Reading a binding surface on a Lysobacter resolvase domain, one replacement at a time

The surface that the binder covers is a greasy strand edge with charges around it. On the target, which is the resolvase N-terminal domain protein from Lysobacter, the strand residues L124 to L127 form the center, V84, L113 and I115 lie close by, and D83, D97, D111, R44 and R123 supply charge at the rim. Resolvases are enzymes that cut and rejoin DNA at specific sites.

The binder is a small protein of 63 residues. In the starting model, its long first helix lies across the greasy patch, its first strand pairs backbone to backbone with target residues A122 to A128, and its C-terminal end sits near D97 and M100. Nothing here is measured in a lab: the structures are modelled, and each effect is called from how a structure prediction model rates the interface. The parent is always the best design so far, beginning with the starting design.

Target sequence: MDPFIIPPTDPREPLRIAMYCQTLWADTDFIGYQKTVITDTLRRCADVPPVLSTYIDNGYCANTQIRPDFQRLLLDVAARKIDVIAVCDWGRLATTDADMGQLLRFFYQHDTLVIECKTTPARLVLLAA
Starting binder sequence: MKEKVLKLEEKYYGFLSRFFKEFNNNLEIIIVTDDPEVFRKLSDFLQKYFGIDKKNIKRKVLR

The predicted pose of the binder on its target:
């Protein structure tokens, strides 16, 4: 017997999605690219338009805590305001396995899922036990 | 693990179903776990309830 249960999804409740964009060096074209990749992905995936919030760290290193919008994102996740974080790739969030593991635990503890919206391959990363 | 699967089923089902369908052959699911049995069970769940081809599901162990 499969121990998992699939309840019906409420198609009328929009997901609260945080779009996070980051570049190491200030680069508005690369930020624009990240926005386009993410919004194209979300447009194709949602029956109900999501509530989209935008977080941008243009010219901040992803391996430091000095990222103002990332800090704001973490506070919003802790307040359970975010359902999904959409990034082009995990490198926007973390550059080491140790930092990735800490973020994965934090996000899943606060009911927040992360998707990577790169075209090849698109990725979903799941922490499990 | 049961609690995490229930959240995937309750909150994210519609969105994830479309996300997986949209990227069918250009999708990779990375399951981060130290436990091969957890990997197997979650992979089976993803295949059964979302139709994901297991060739697109990979395991990662963080150091």
């Amino acid at each position: 017997m499969d121990p998992f249960i699939i309840p019906p999804t409420d198609p009328r409740e929009p997901l609260r999605i945080a779009m996070y964009c980051q570049t190491l060096w200030a680069d508005t074209d690369f930020i624009g690219y990240q926005k386009t990749v993410i919004t194209d992905t979300l447009r194709r995936c949602a029956d109900v338009p999501p509530v989209l919030s935008t977080y941008i760290d243009n010219g901040y290193c992803a391996n430091t805590q000095i990222r103002p919008d990332f800090q704001r994102l973490l506070l919003d996740v802790a307040a359970r305001k975010i359902d999904v974080i959409a990034v082009c790739d995990w490198g926007r969030l973390a550059t080491t396995d140790a930092d990735m593991g800490q973020l994965l635990r934090f996000f899943y503890q606060h009911d927040t899922l992360v998707i990577e919206c790169k075209t090849t391959p698109a990725r979903l990363v799941l922490l499990a036990a | 693990m049961k609690e995490k699967v229930l959240k995937l089923e309750e909150k994210y089902y519609g969105f994830l179903s479309r996300f997986f369908k949209e990227f069918n052959n250009n999708l990779e699911i990375i399951i981060v776990t130290d436990d091969p049995e957890v990997f197997r069970k979650l992979s089976d769940f993803l295949q059964k309830y979302f139709g994901i081809d297991k060739k697109n599901i990979k395991r990662k162990v963080l150091r």

Q: E9 sits in the binder's first helix and packs against the target's P7. Is it correct to say that the E9→P variant outperforms the parent in binding the target?

A: Incorrect; predicted performance is on par, and the parent stays. P9 has no steady target contact. Nearby, the binder's V5 gains a backbone hydrogen bond to Y108 and K7 packs on Y108, while L8 loses L126. Perhaps E9 matters little because its one contact is at the rim.

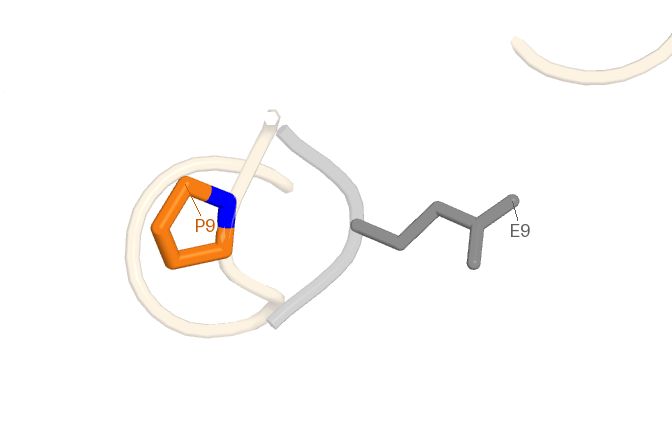
E9→P in close-up, with the old side chain gray and the new one orange (target residues, where drawn, are blue); the old binder is laid onto the new pose, and no target residue is close enough to be drawn. Here and below, any dashes link polar atoms that lie close in one sampled model; only those that persist from model to model count as bonds in the text.

Q: Three replacements come together: E9→Q, V32→S and L46→Y. E9 packs on the target's P7. V32, in the first strand, packs on L104 and L127 and pairs through its backbone with L126 and A128. L46, in the second helix, only grazes L126. What is the binding verdict?

A: Unfavorable: weaker predicted binding, so the parent stays. The model settles on no reliable pose, so the new contacts can't be read. A small polar serine facing L104 and L127 is a plausible weakness, but the three changes are not separated.

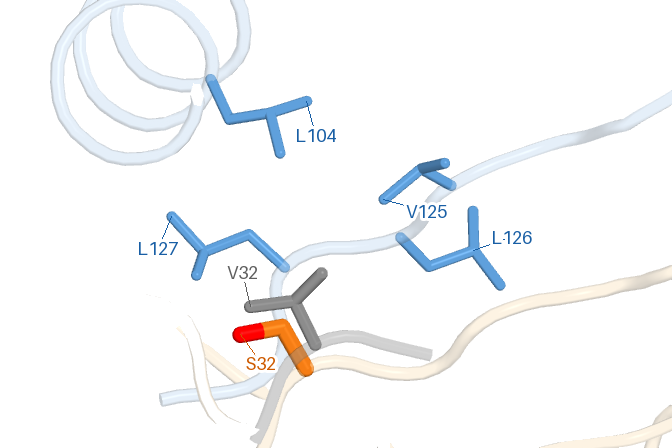
V32→S in close-up, with target residues L104, V125, L126 and L127.

Q: L8, in the first helix, packs on the target's L126. Is L8→D expected to be affinity-enhancing or affinity-reducing?

A: Expected to be enhancing, and by a large margin; L8→D joins the parent. The side chain of D8 hydrogen-bonds to Y108 and to the backbone of A129, and it packs on A128. The whole pose also shifts: the binder's K11 trades its salt bridge with D83 for one with D111 and now meets Y108, while Y12 leaves D83. Aspartate can form hydrogen bonds that leucine can't, which probably helps, though the shift may account for part of the gain.

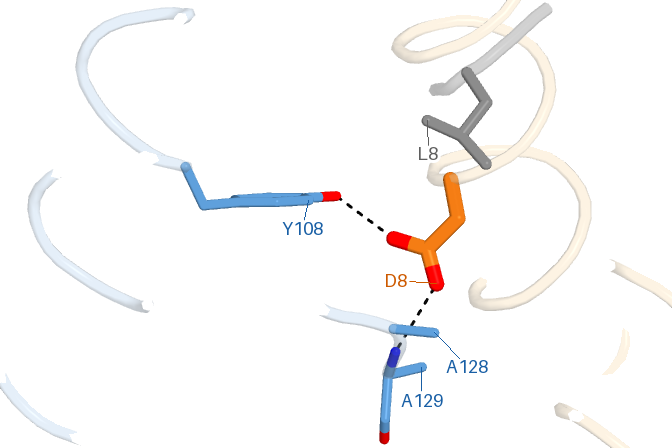
L8→D in close-up, the old binder laid onto the new pose, with target residues Y108, A128 and A129.

Q: The next variant combines F23→M, K60→R and R63→N. In the parent, F23, in the loop after the first helix, fills a pocket of L15, I17, L42, C45 and A46 on the target. K60, in the second strand, packs on M100, and the C-terminal R63 makes a backbone hydrogen bond to D97. True or false: relative to the parent, this set would favor binding.

A: False; predicted binding is essentially unaffected, and the parent stays. M23 keeps L15, C45 and A46 but loses I17 and L42. R60 still packs on M100 and adds a salt bridge with D97, and N63 keeps the backbone bond. Methionine is also greasy, which may be why the pocket tolerates it.

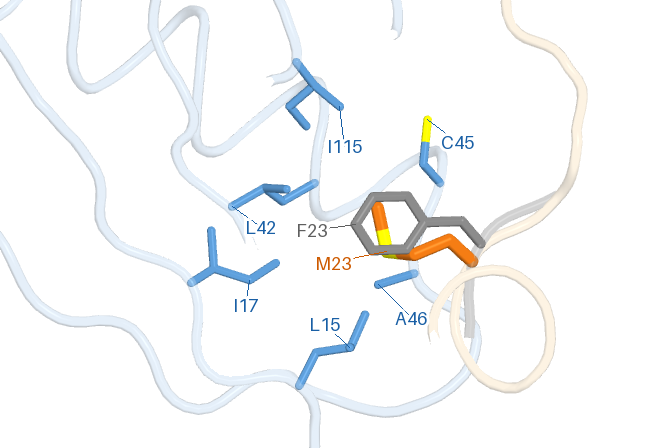
F23→M in close-up, with target residues L15, I17, L42, C45, A46 and I115.

Q: Now K21→Q, E22→V and V61→T. K21, in the first helix, packs on the target's P11. Its neighbor E22 packs on P14 and L15, hydrogen-bonds through its side chain to the backbone of L15, and pairs backbone to backbone with D47. V61, near the C-terminus, just brushes D97. Is it correct to say that this variant outperforms the parent?

A: Incorrect; it is predicted to perform about the same, and the parent stays. Q21 moves to P8, V22 packs on L15 and V48 and keeps the D47 pairing, and T61 still brushes D97. The retained backbone pairing may cushion the loss of E22's side-chain bond.

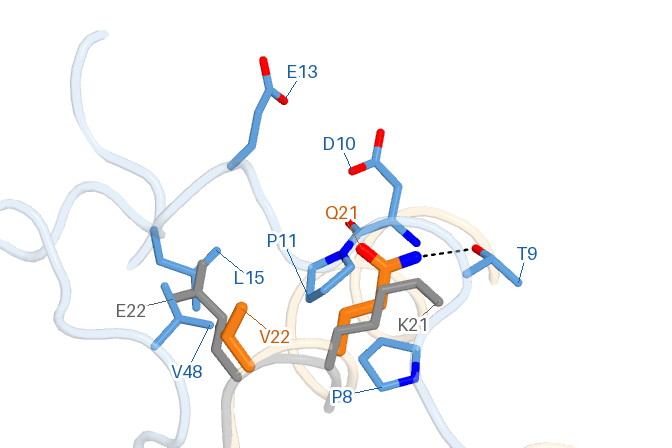
E22→V and K21→Q in close-up, with target residues P8, T9, D10, P11, E13, L15 and V48.

Q: What is the binding verdict on Y12→I, E22→D and L27→Q together? Y12, in the first helix, packs on the target's Y108 and L126, and its side chain hydrogen-bonds to the backbone of L127. E22 holds L15, P14 and D47 as before. L27, in the loop before the first strand, packs on A122.

A: Unfavorable: much weaker predicted binding, and the parent stays. I12 has no steady target contact. D22 keeps its bond to L15 and its pairing with D47, and Q27 touches its surroundings only lightly. Isoleucine has neither the aromatic ring nor the hydroxyl of tyrosine, so Y12 is a likely culprit, but this variant doesn't isolate it.

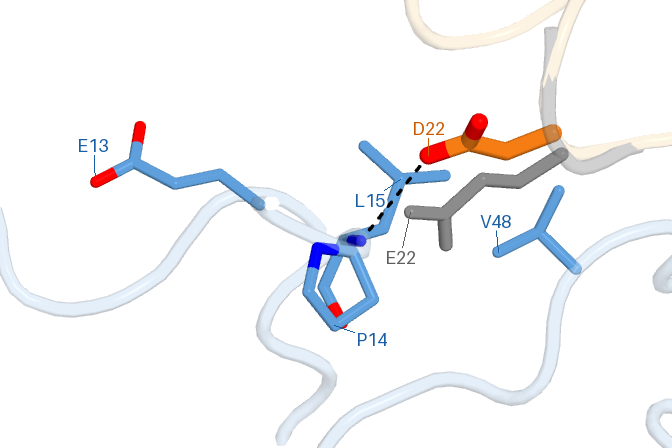
E22→D in close-up, with target residues E13, P14, L15 and V48.

Q: E28, in the first strand, pairs through its backbone with the target's A122 and L124, and its side chain packs on R123 and forms a salt bridge with it. Is E28→R expected to be affinity-enhancing or affinity-reducing?

A: Expected to be neither, so the parent stays. R28 gives up the salt bridge and puts a like charge near R123, yet it packs on P121 and keeps both backbone pairings. Those pairings may offset the poorer charge match.

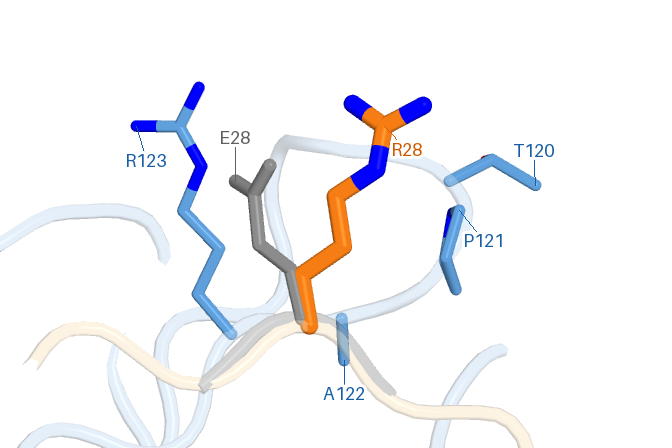
E28→R in close-up, with target residues T120, P121, A122 and R123.

Q: This variant brings F15→M, K60→R and R63→N. F15, in the first helix, packs on the target's D111 and L113; K60 packs on M100; R63 makes its backbone bond to D97. True or false: relative to the parent, the set would favor binding.

A: True; predicted binding is better, and all three replacements join the parent. M15 keeps D111 and L113 and adds T112, while the binder's L16 now packs on L113. R60 gains a salt bridge with D97, and N63 keeps its backbone bond. Methionine's flexible greasy side chain may suit this spot, but credit belongs to the set. The same changes at 60 and 63 brought no clear gain alongside F23→M.

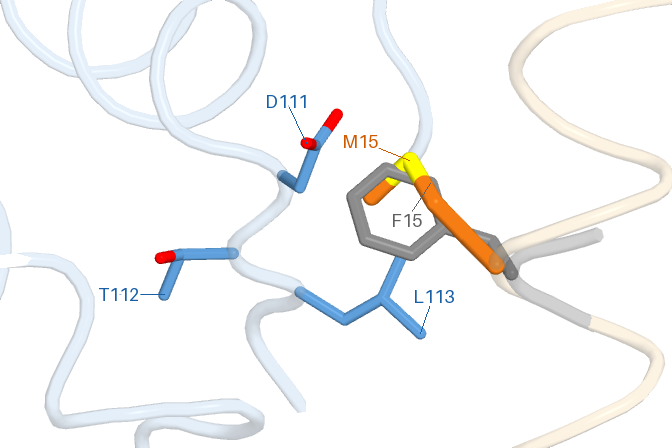
F15→M in close-up, with target residues D111, T112 and L113.

Q: E22 still packs on the target's P14 and L15, bonds to the backbone of L15 and pairs with D47. Is it correct to say that the E22→S variant outperforms the parent?

A: Incorrect; predicted performance is on par, and the parent stays. S22 loses P14 and the side-chain bond, but packs on L15 and pairs through its backbone with D47 and V48. Once more, the backbone contacts may do enough.

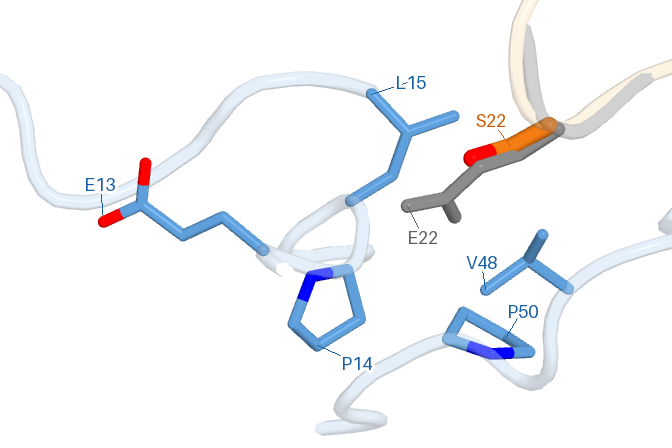
E22→S in close-up, with target residues E13, P14, L15, V48 and P50.

Q: L62, in the C-terminal loop, packs on the target's D97 and M100. What is the binding verdict on L62→E?

A: Unfavorable: weaker predicted binding, so the parent stays. E62 finds a salt bridge with R105, but the binder's R60 loses both D97 and M100, and N63 loses its backbone bond to D97. A negative charge placed near D97 probably disturbs this corner.

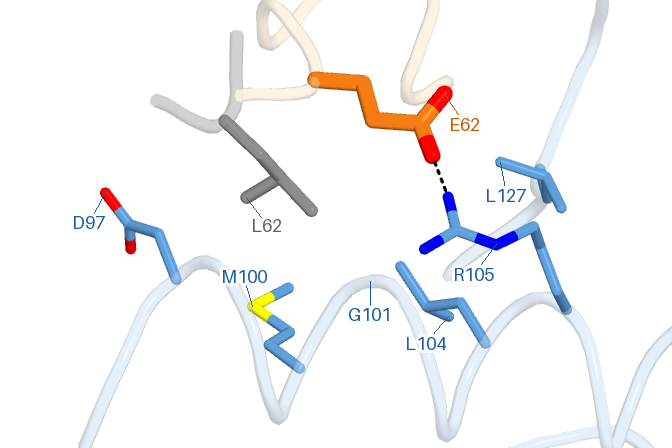
L62→E in close-up, with target residues D97, M100, G101, L104, R105 and L127.

Q: Next come E22→S, I29→V and D35→N. E22 has the contacts already described. I29, in the first strand, packs on the target's L124 and L126, and D35, in the loop after that strand, has no steady target contact. Is this set expected to be affinity-enhancing or affinity-reducing?

A: Expected to be neither; the parent stays. S22 again keeps L15 and the backbone pairing, V29 still packs on L124 and L126, and N35 remains without a steady contact. Valine is slightly smaller than isoleucine but just as greasy, which fits the small effect.

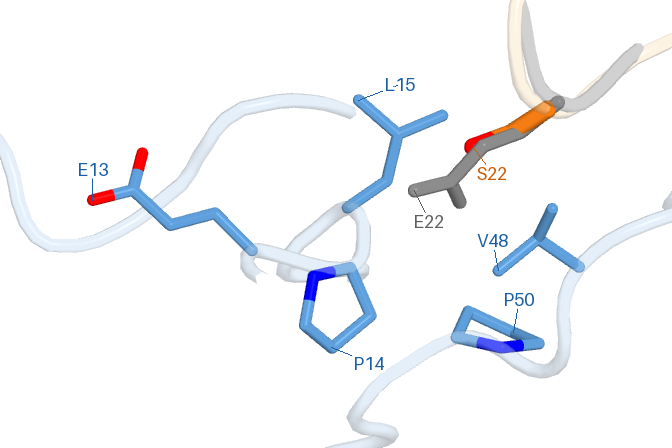
E22→S in close-up, with target residues E13, P14, L15, V48 and P50.

Q: K11→Q, N24→W and I29→V are made together. K11, in the first helix, forms a salt bridge with the target's D111, packs on Y108 and bonds to its backbone. N24, in the loop after that helix, uses its side chain to bond to the backbones of R44 and C45, pairs with C45 through its own backbone, and packs on C45. I29 packs on L124 and L126. True or false: relative to the parent, the set would favor binding.

A: False; it is predicted to disfavor binding, and the parent stays. Q11 keeps a hydrogen bond to D111 but not the salt bridge. W24 packs on R44 and C45 and keeps the backbone pairing, but loses the side-chain bonds. V29 holds its contacts. Losing a charge opposite D111 and polar bonds at position 24 may both hurt; the variant can't say which counts more.

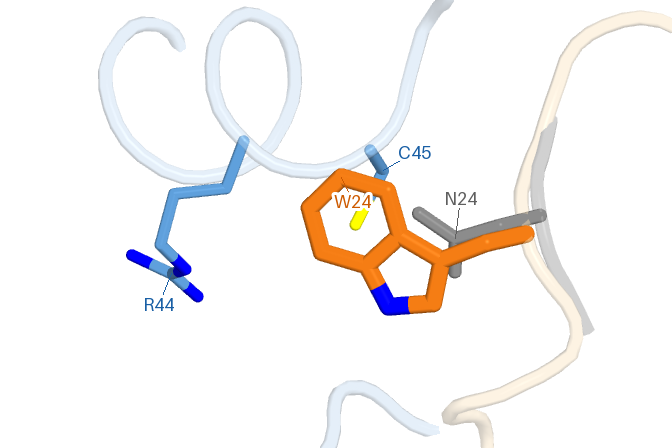
N24→W in close-up, with target residues R44 and C45.

Q: I29 packs on the target's L124 and L126. Is it correct to say that the I29→K variant outperforms the parent?

A: Incorrect; it is predicted to underperform, and the parent stays. K29 only grazes L124, and the binder's E28 loses its packing on R123. A charged side chain is probably a poor match for two leucines.

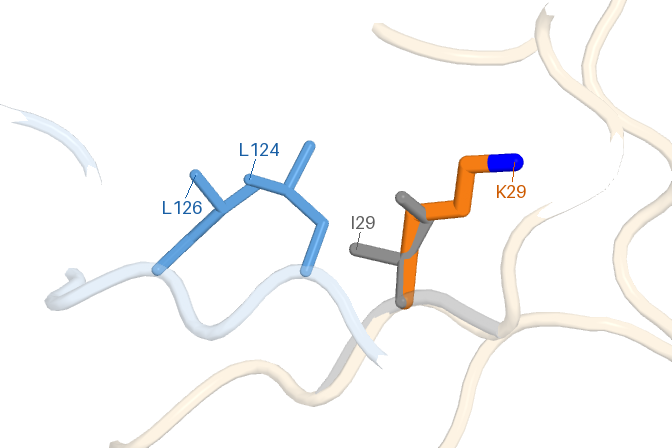
I29→K in close-up, with target residues L124 and L126.

Q: F23 packs on the target's L15, I17, L42, C45 and A46. What is the binding verdict on F23→M alone?

A: Indifferent: no real predicted change, and the parent stays. M23 keeps L15, C45 and A46, and the binder's Y12 gains L113. One greasy side chain seems to stand in for another.

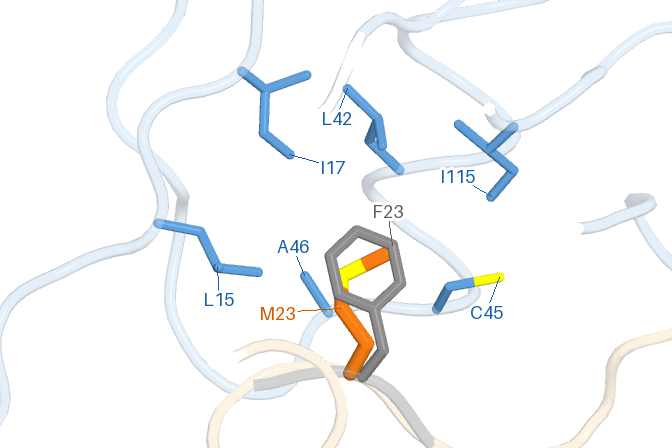
F23→M in close-up, with target residues L15, I17, L42, C45, A46 and I115.

Q: L27 packs on the target's A122. Is L27→V expected to be affinity-enhancing or affinity-reducing?

A: Expected to be neither, so the parent stays. V27 lightly touches P121, A122 and L124. The contact is modest before and after, and the side chain stays greasy, which may explain the level result.

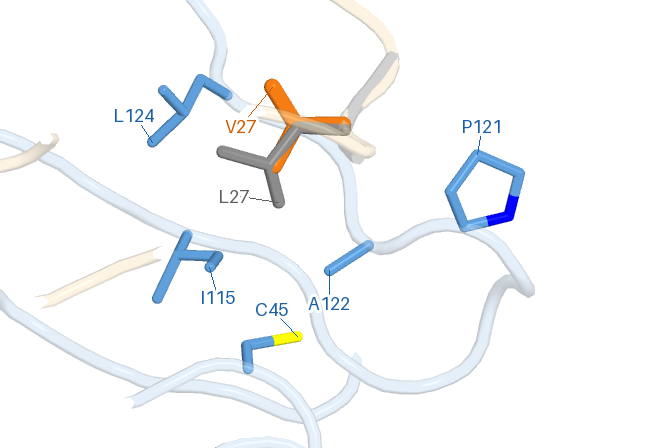
L27→V in close-up, with target residues C45, I115, P121, A122 and L124.

Q: D53 lies in a loop of the binder with no steady target contact. True or false: relative to the parent, D53→S would favor binding.

A: False; predicted binding is unaffected, and the parent stays. S53 has no steady contact either, so there is little at the interface to change.

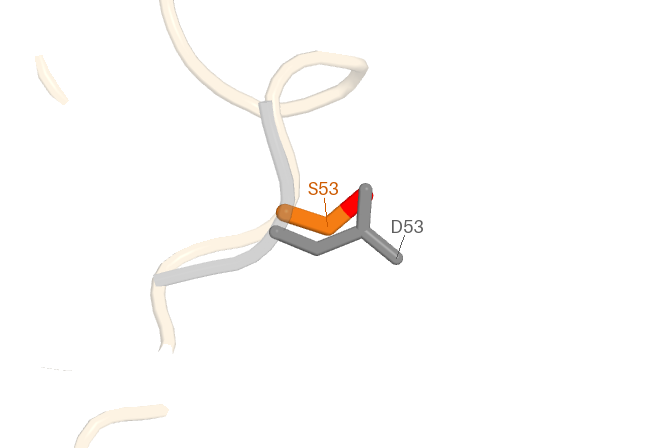
D53→S in close-up; no target residue is close enough to be drawn.

The best design is therefore the parent carrying L8→D, F15→M, K60→R and R63→N, and it is predicted to bind far better than the starting design.

Final binder sequence: MKEKVLKDEEKYYGMLSRFFKEFNNNLEIIIVTDDPEVFRKLSDFLQKYFGIDKKNIKRRVLN

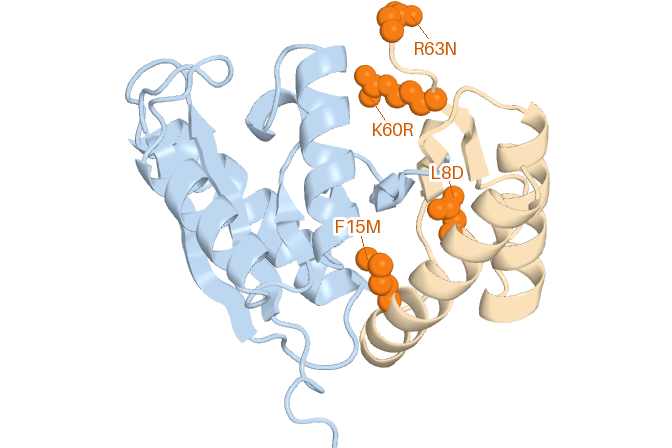
The whole final complex, with the target pale blue, the binder pale orange, and the side chains that differ from the start shown as orange spheres.

What does this target want from a binder? The predictions favor an acid at position 8, where it can bond to Y108 and the backbone of A129. They favor a greasy side chain at 29, against L124 and L126, and at 62, beside M100; lysine at 29 and glutamate at 62 are both predicted to weaken binding. Position 23 wants something greasy for the L15 and C45 pocket, and phenylalanine and methionine serve about equally.

Other lessons are less certain because the edits came together. Keeping tyrosine at 12, lysine at 11, asparagine at 24 and valine at 32 looks prudent. Methionine at 15 and arginine at 60, facing D97, belong to a favorable set. Position 22 tolerates serine, 27 tolerates valine and 28 tolerates arginine, while 53, away from the target, looks free to vary. Above all, the predictions advise against placing charge on the leucine strand or negative charge beside D97.